Designing a minibinder against translation initiation factor IF-3

A helical phenylalanine, with lysines and hydrophobic side chains for neighbours, marks the binding site on our target, translation initiation factor IF-3 from candidate-phyla bacteria. A 64-residue minibinder lays two helices across this site. All structures and outcomes here are computed, and none is confirmed by experiment.

The target sequence is MGGKNRVRKNEEIRISEIRLIDEEGEQLGIYETKRALYLARGKNLDLVEISPTAKPPVCKIMDFGAFLYQKKKDQKEQKKAQKTHSQKEIKFGIRISDNDFEVRIKKAIKFLEKGSSVKVVLQFKGREFTHPEIGLKRIEEMALALEEIAKQEFEPKSQGRSIVTEFRPLSKKEK

The starting binder is QPPMTRKERIRELEAEQEAYSEEFQRVAERAERNGSEEDREELRDLLDLLEDVMFLYQEELEKQ

Structure prediction before any mutation:
């Protein structure tokens, strides 16, 4: 449920139980909201509802103001700077469902928008290697989905029990 | 294709949040059982994605 005017934090979180993530990003498990808020206040931080639609909702202990400030600063720097170096990996099997595949595409898009390259690894299990063409079709579908924002660096090639390829973000000139 | 309206952008951000939250929930439950390093890394990546969507959503909500 989208909030009316803003992301919920602290006392605005009305649900009684949440999945708690600490300020270092570690999952602490299921907490009573009041207890989680107490922990956040003890650290002079906020309790922020990251995911209201999860069951239970996911909340993180963080300095929300500093988070917004840093994200805004990063957004400006990303618009001015060329891409930098981080490589992210996305794996899937030959029989990936359409829904799981769409999740992989969305992750790839986000990584590419942040300036990361994306290594795609098609993983074979058991005797799936006898029909690699099905998985190669998925890689082709991903390439088409990414064509407006990424360049495929090389044709998919064998690497051990996998087929790999790589997508890099398009430069400003290539756009 | 015309630029997306504010309402369309909000709907897309909500859909992304929902998709990443479903994946986060699945991986979180698996990590609780097994504690694998691969699952922890995937949770960190999903958390970054959720935080990015939250930031963009907050930005869109602040527009009028």
């Amino acid at each position: 449920m989208g909030g009316k005017n803003r992301v919920r934090k602290n006392e605005e979180i009305r649900i009684s139980e949440i999945r708690l993530i600490d300020e270092e990003g570690e999952q602490l498990g299921i907490y009573e909201t009041k207890r989680a808020l107490y922990l956040a206040r003890g650290k002079n931080l906020d309790l922020v509802e990251i995911s209201p639609t999860a069951k239970p909702p996911v909340c993180k202990i963080m300095d929300f103001g500093a988070f917004l400030y840093q994200k805004k600063k990063d957004q400006k720097e990303q618009k001015k700077a060329q891409k930098t170096h981080s490589q992210k990996e996305i794996k899937f099997g030959i029989r990936i469902s359409d829904n799981d595949f769409e999740v992989r595409i969305k992750k790839a898009i986000k990584f590419l928008e942040k300036g990361s390259s994306v290594k795609v690894v098609l993983q074979f299990k058991g005797r799936e290697f006898t029909h690699p063409e099905i998985g190669l079709k998925r890689i082709e579908e991903m390439a088409l989905a990414l064509e407006e924002i990424a360049k495929q660096e090389f044709e998919p090639k064998s690497q051990g029990r996998s087929i790999v390829t790589e997508f890099r973000p398009l430069s400003k000139k290539e756009k | 294709q015309p630029p997306m309206t504010r309402k369309e952008r909000i709907r897309e951000l909500e859909a992304e949040q929902e998709a990443y939250s479903e994946e986060f929930q699945r991986v979180a439950e698996r990590a609780e059982r097994n504690g694998s390093e691969e699952d922890r890394e995937e949770l960190r990546d999903l958390l970054d994605l959720l935080e990015d969507v939250m930031f963009l959503y907050q930005e869109e909500l602040e527009k009028q």

Residues belong to the binder unless identified as the target's.

The first mutant is Q25->D/E32->Q/L61->K, and my guess from the prediction is that it leaves binding about unchanged. D25 keeps the hydrogen bond to the backbone of target K55, while Q32 replaces a salt bridge to target R19 with a hydrogen bond. K61 leaves target R6 but bonds to the backbone of target K4. These positions seem tolerant, and the starting design stays.

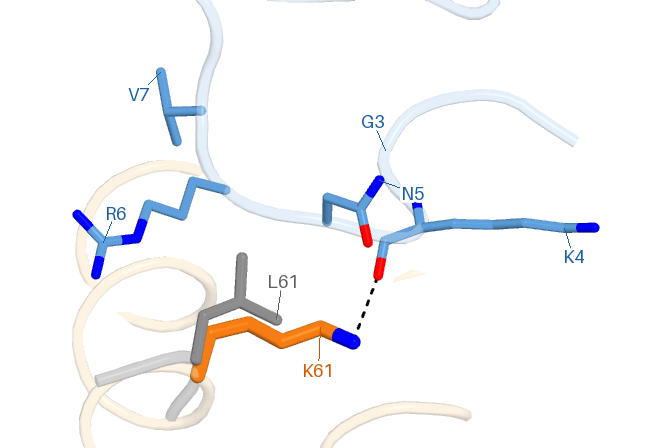
L61->K beside target K4, N5 and R6, with the old side chain gray, the new one orange and target residues blue. In every panel, a dashed line is a polar contact in that particular model; a bond that most other predictions lack is treated as absent in the text.

Against the starting design, Q17->L/A28->V/E32->R/L61->F is predicted to lose heavily on binding. Leucine cannot make Q17's hydrogen bonds to target S51 and T53, and R32 gives up the salt bridge to target R19, whose charge it now shares. The binder shifts, plausibly because these polar links help position its first helix.

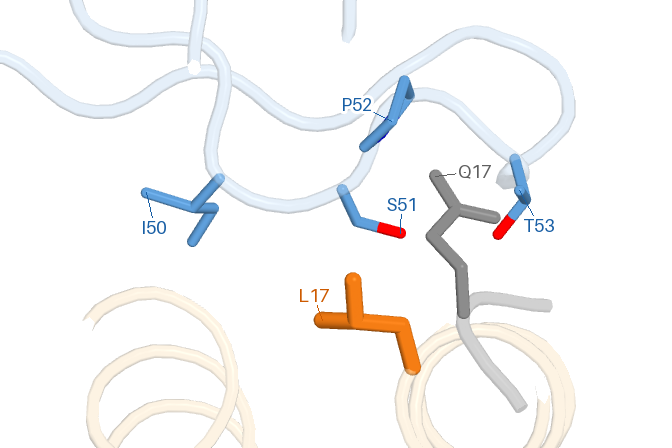
Q17->L beside target I50, S51, P52 and T53.

Introduced into the starting binder, E16->Q/E18->V/L49->F/L61->Y is a roughly neutral change for predicted binding. V18 settles against target T53 and Y61 adds contact with target K4, but F49 loses the leucine's contacts with target K107 and K110. The gains and losses may cancel, and nothing is carried forward.

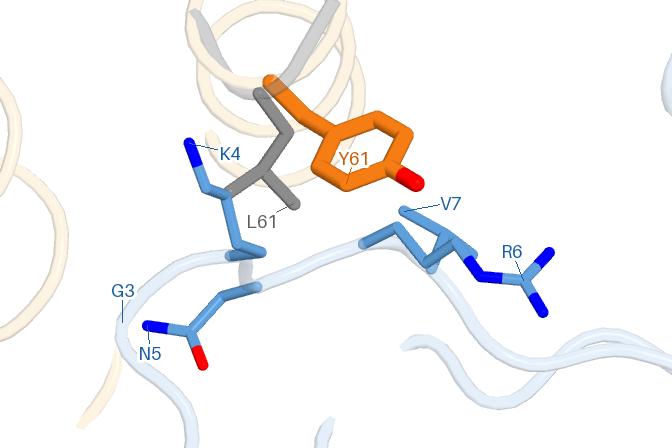
L61->Y beside target K4, N5 and R6.

There is reason to expect that E38->R/R44->Y/Y57->P makes binding much weaker. The mutant cannot be placed reliably on the target, so we must reason from the old structure. Tyrosine cannot reproduce R44's salt bridge with target E26, and proline, lacking a backbone amide hydrogen, probably disrupts the second helix.

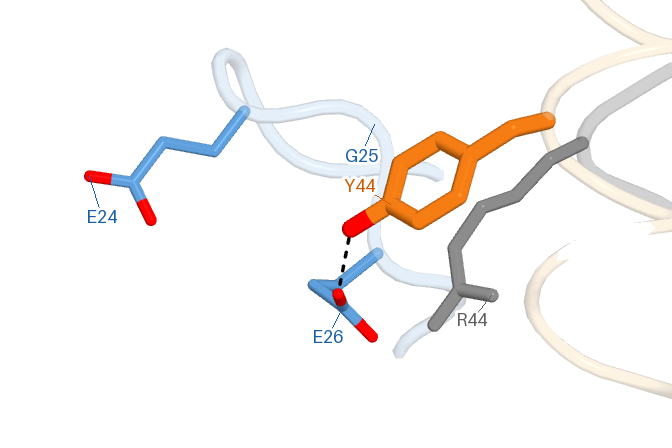
R44->Y beside target E24, G25 and E26.

With the starting design still the baseline, A28->V/L47->R/F55->K/E59->R sharply lowers predicted affinity. No dependable complex emerges. Originally L47 touches target K60, F55 lies against target F67, L68, K71 and K72, and E59 pairs with target K72. Putting positive charges beside these lysines probably adds repulsion while removing hydrophobic packing.

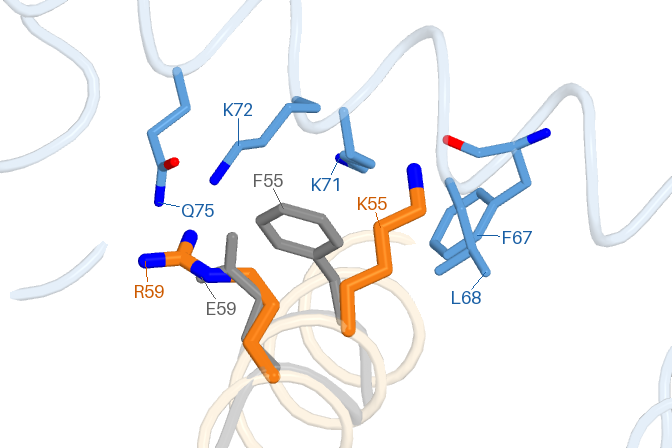
F55->K/E59->R laid onto the earlier design's pose, near target F67, L68, K71, K72 and Q75.

Against the best design so far, L47->F/E51->Q is predicted to make a poorer binder. F47 reaches target I21, I50 and V58, but F24 loses target I21 and L50 loses target I50, suggesting that the ring displaces its neighbours. Neutral Q51 still touches target F67 but forfeits the salt bridge to target K60. Either substitution could be responsible.

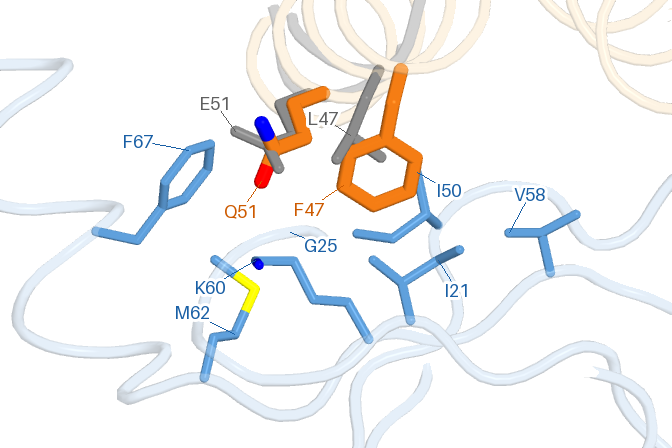
L47->F/E51->Q among target I21, I50, V58, K60 and F67.

For Q25->E/E51->D/F55->W/Q58->V, my expectation is weaker binding. D51 preserves the salt bridge to target K60, and W55 keeps the phenylalanine's partners except target Q75. V58 gains target L68 but loses a hydrogen bond to the backbone of target V7, while L47 leaves target K60. The contacts single out no cause.

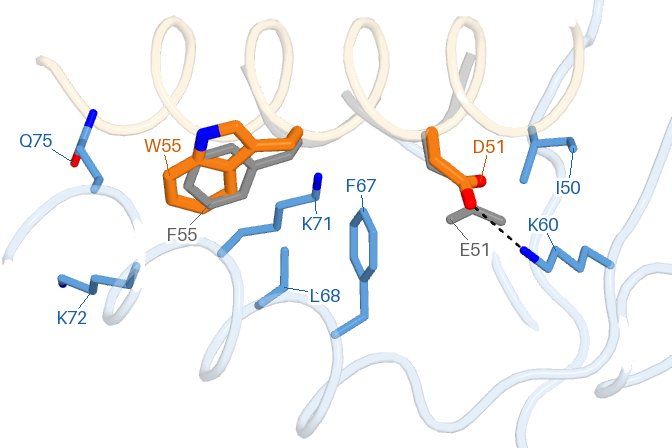
F55->W/E51->D near target K60, F67, L68, K71 and K72.

Compared with the best design so far, E16->M/Y20->N/E51->R/L61->N likely loses on modelled binding. N20 gives up the tyrosine's contact with target K106, and R51 puts a positive charge beside target K60, where glutamate offers a salt bridge. New interactions, including one between E62 and target K72, apparently do not compensate.

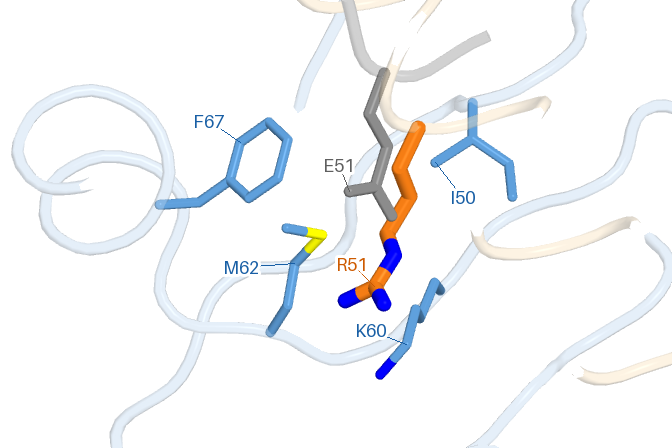
E51->R beside target I50, K60, M62 and F67.

Introduced into the same binder, E51->W/M54->E is a large setback for predicted binding, leaving no trustworthy placement. M54 originally nestles among target V7, V48, I50, F64 and F67. Burying a charged glutamate in that oily pocket should be costly, and tryptophan cannot replace E51's charge pairing with target K60.

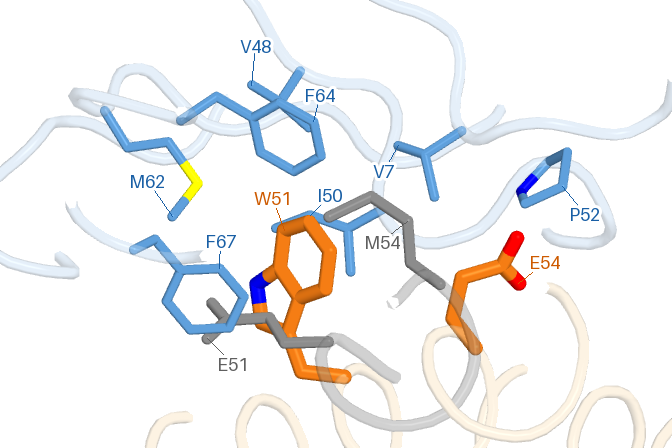
E51->W/M54->E with target V7, V48, I50, F64 and F67.

We have reason to expect that E12->M/R44->K/M54->F/Q58->Y makes binding stronger. F54 occupies the methionine's pocket with a rigid ring, and Y58 trades a hydrogen bond to the backbone of target V7 for packing against target F64 and L68. The binder shifts, with K44 still paired to target E26 and M12 making no lasting contact. The aromatic pair is the likeliest explanation, although neither is tested alone. This mutant becomes the best design so far.

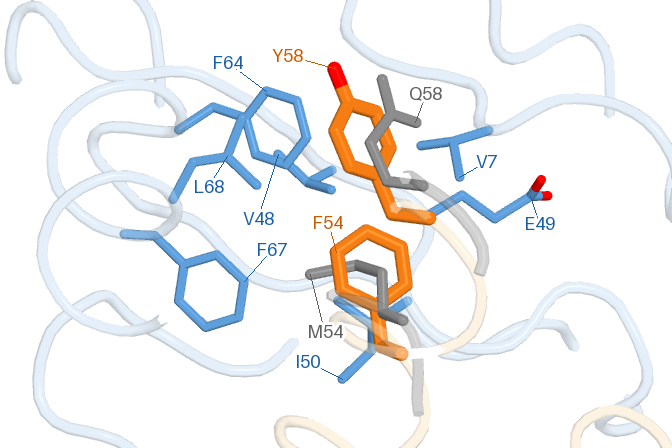
M54->F/Q58->Y among target V7, V48, I50, F64, F67 and L68.

From this new baseline, E18->T/L47->R/E51->K/L56->Q greatly lowers computed affinity. The mutant's position is uncertain, but in its parent both L47 and E51 touch target K60. Making both positive probably turns attraction into repulsion and spoils the leucine's fit against target I21.

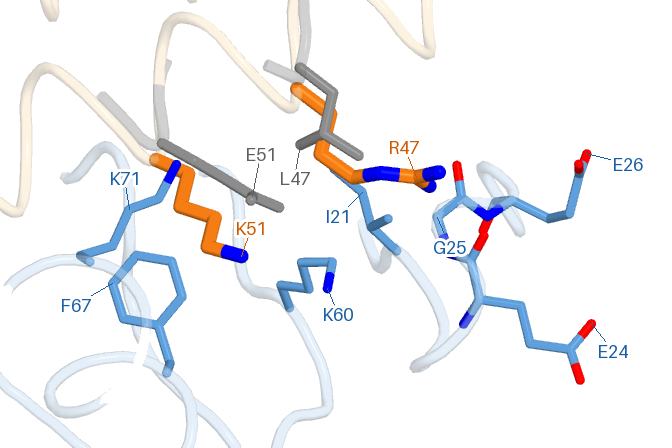
L47->R/E51->K laid onto the earlier design's pose, near target I21, G25, K60 and F67.

Against the best design so far, L50->Q/E51->R/F54->Y is predicted to give a far poorer binder, with no reliable arrangement on the target. Arginine removes the acidic partner of target K60, while tyrosine would bring a hydroxyl into F54's hydrophobic pocket. L50 only grazes target S51 in the parent, so its share is hard to judge.

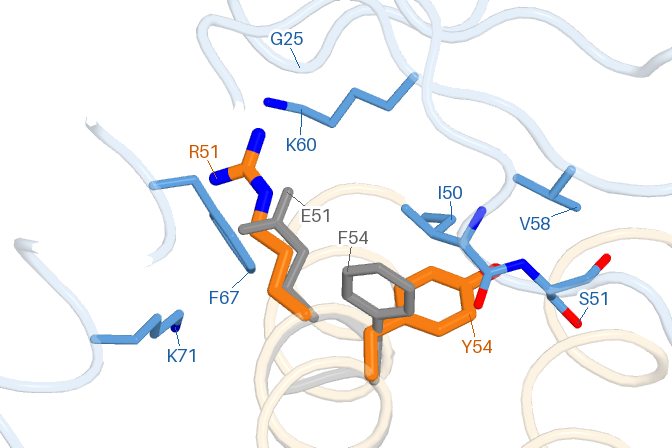
F54->Y/E51->R laid onto the earlier design's pose, near target I50, K60 and F67.

My guess, going by the prediction, is that F24->Y/Q25->N/D52->K strengthens binding. Y24 keeps the ring's contacts with target R19, I21 and Q27. Where Q25 bonds to the backbone of target K55, the shorter N25 finds hydrogen bonds to target R19 and the backbone of target P56. These may outweigh the loss of D52's salt bridge to target K71. All three substitutions are carried forward.

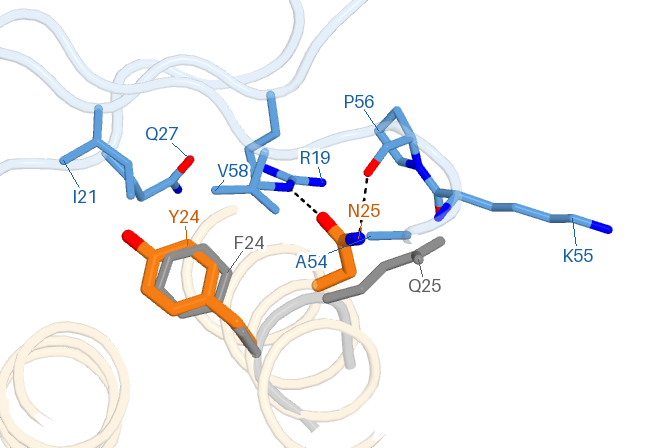
F24->Y/Q25->N beside target R19, I21, Q27, K55 and P56.

Against that updated design, Q17->M/S21->G likely wins on predicted binding. M17 rests against target P52 and bonds through its own backbone to target S51, replacing Q17's bond to the backbone of target I50. G21 surrenders the serine's hydrogen bond to target S51, yet E18 now meets target T53 and E22 reaches target A54 and K55. Removing a side chain may let the helix approach this loop. Both substitutions are kept.

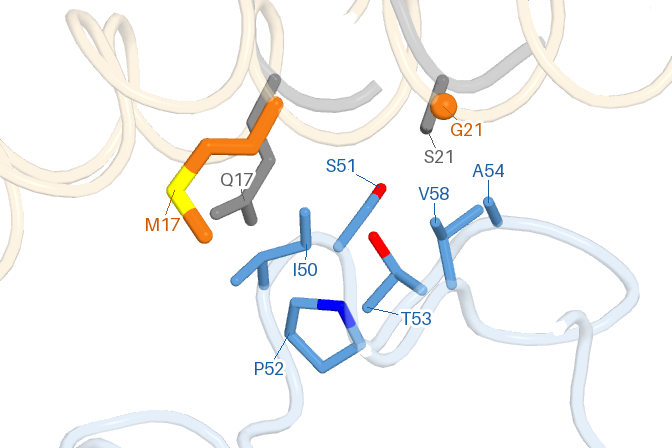
Q17->M/S21->G beside target I50, S51, P52, T53 and A54.

With the best design so far as the baseline, E22->R/N25->F/E32->D/K44->E lowers modelled affinity. R22 lets go of target A54 and K55. F25 gains packing against target I21 and V58 but sacrifices the asparagine's hydrogen bonds, and the shorter D32 loses the salt bridge to target R19. Extra hydrophobic contact seems not to repay these polar losses.

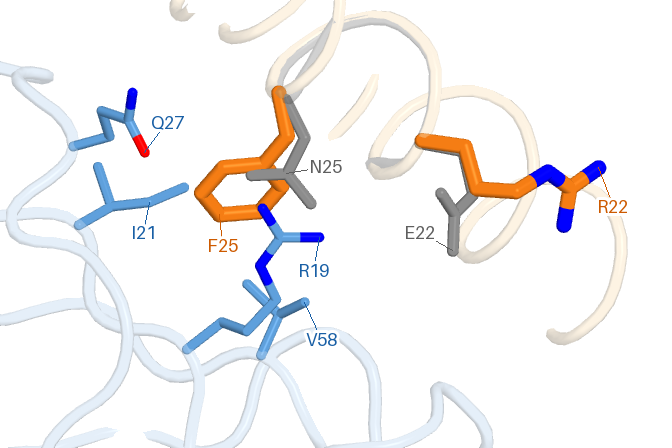
N25->F/E22->R with the old binder laid onto the new pose, near target R19, I21, Q27 and V58.

Against the same design, G21->I/E22->W/L47->Q/L50->V is predicted to make a much poorer binder. I21 presses against target I50 and V58, the binder shifts, and M17 and W22 lack the earlier links to target S51, P52, A54 and K55. Crowding at position 21 is one plausible cause. Q47 also exchanges the leucine's packing for a hydrogen bond to the backbone of target G25, and V50 scarcely reaches target I50.

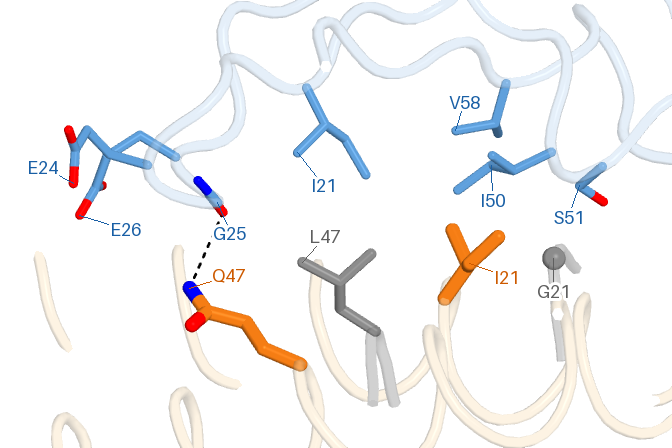
L47->Q/G21->I near target I21, G25, I50 and V58.

The best design overall therefore carries E12->M/Q17->M/S21->G/F24->Y/Q25->N/R44->K/D52->K/M54->F/Q58->Y. It is predicted to bind far better than the start, with a confidently modelled interface.

Its sequence is QPPMTRKERIRMLEAEMEAYGEEYNRVAERAERNGSEEDREELKDLLDLLEKVFFLYYEELEKQ

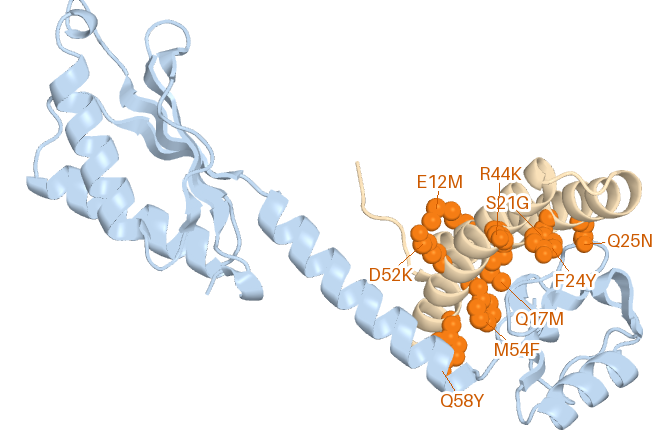
The final complex, with the target pale blue, the binder pale orange and side chains that differ from the start as orange spheres.

On the binder's second helix, the predictions favor a hydrophobic face: F54 in the pocket of target V7, V48, I50, F64 and F67, flanked by aromatic F55 and Y58, with leucines at 47 and 50. They also favor glutamate at 51, opposite target K60. Every mutant that changes 47 or 51 fares worse, though always with other substitutions present.

On the first helix, they favor methionine at 17 together with glycine at 21, an aromatic ring at 24, and polar partners for target R19 and the backbone around target K55, supplied by E22, N25 and E32. Position 61 appears more forgiving. They argue against positive charge at 47, 51, 55 or 59, polar groups in the pocket at 54, bulk at 21, and proline within the second helix.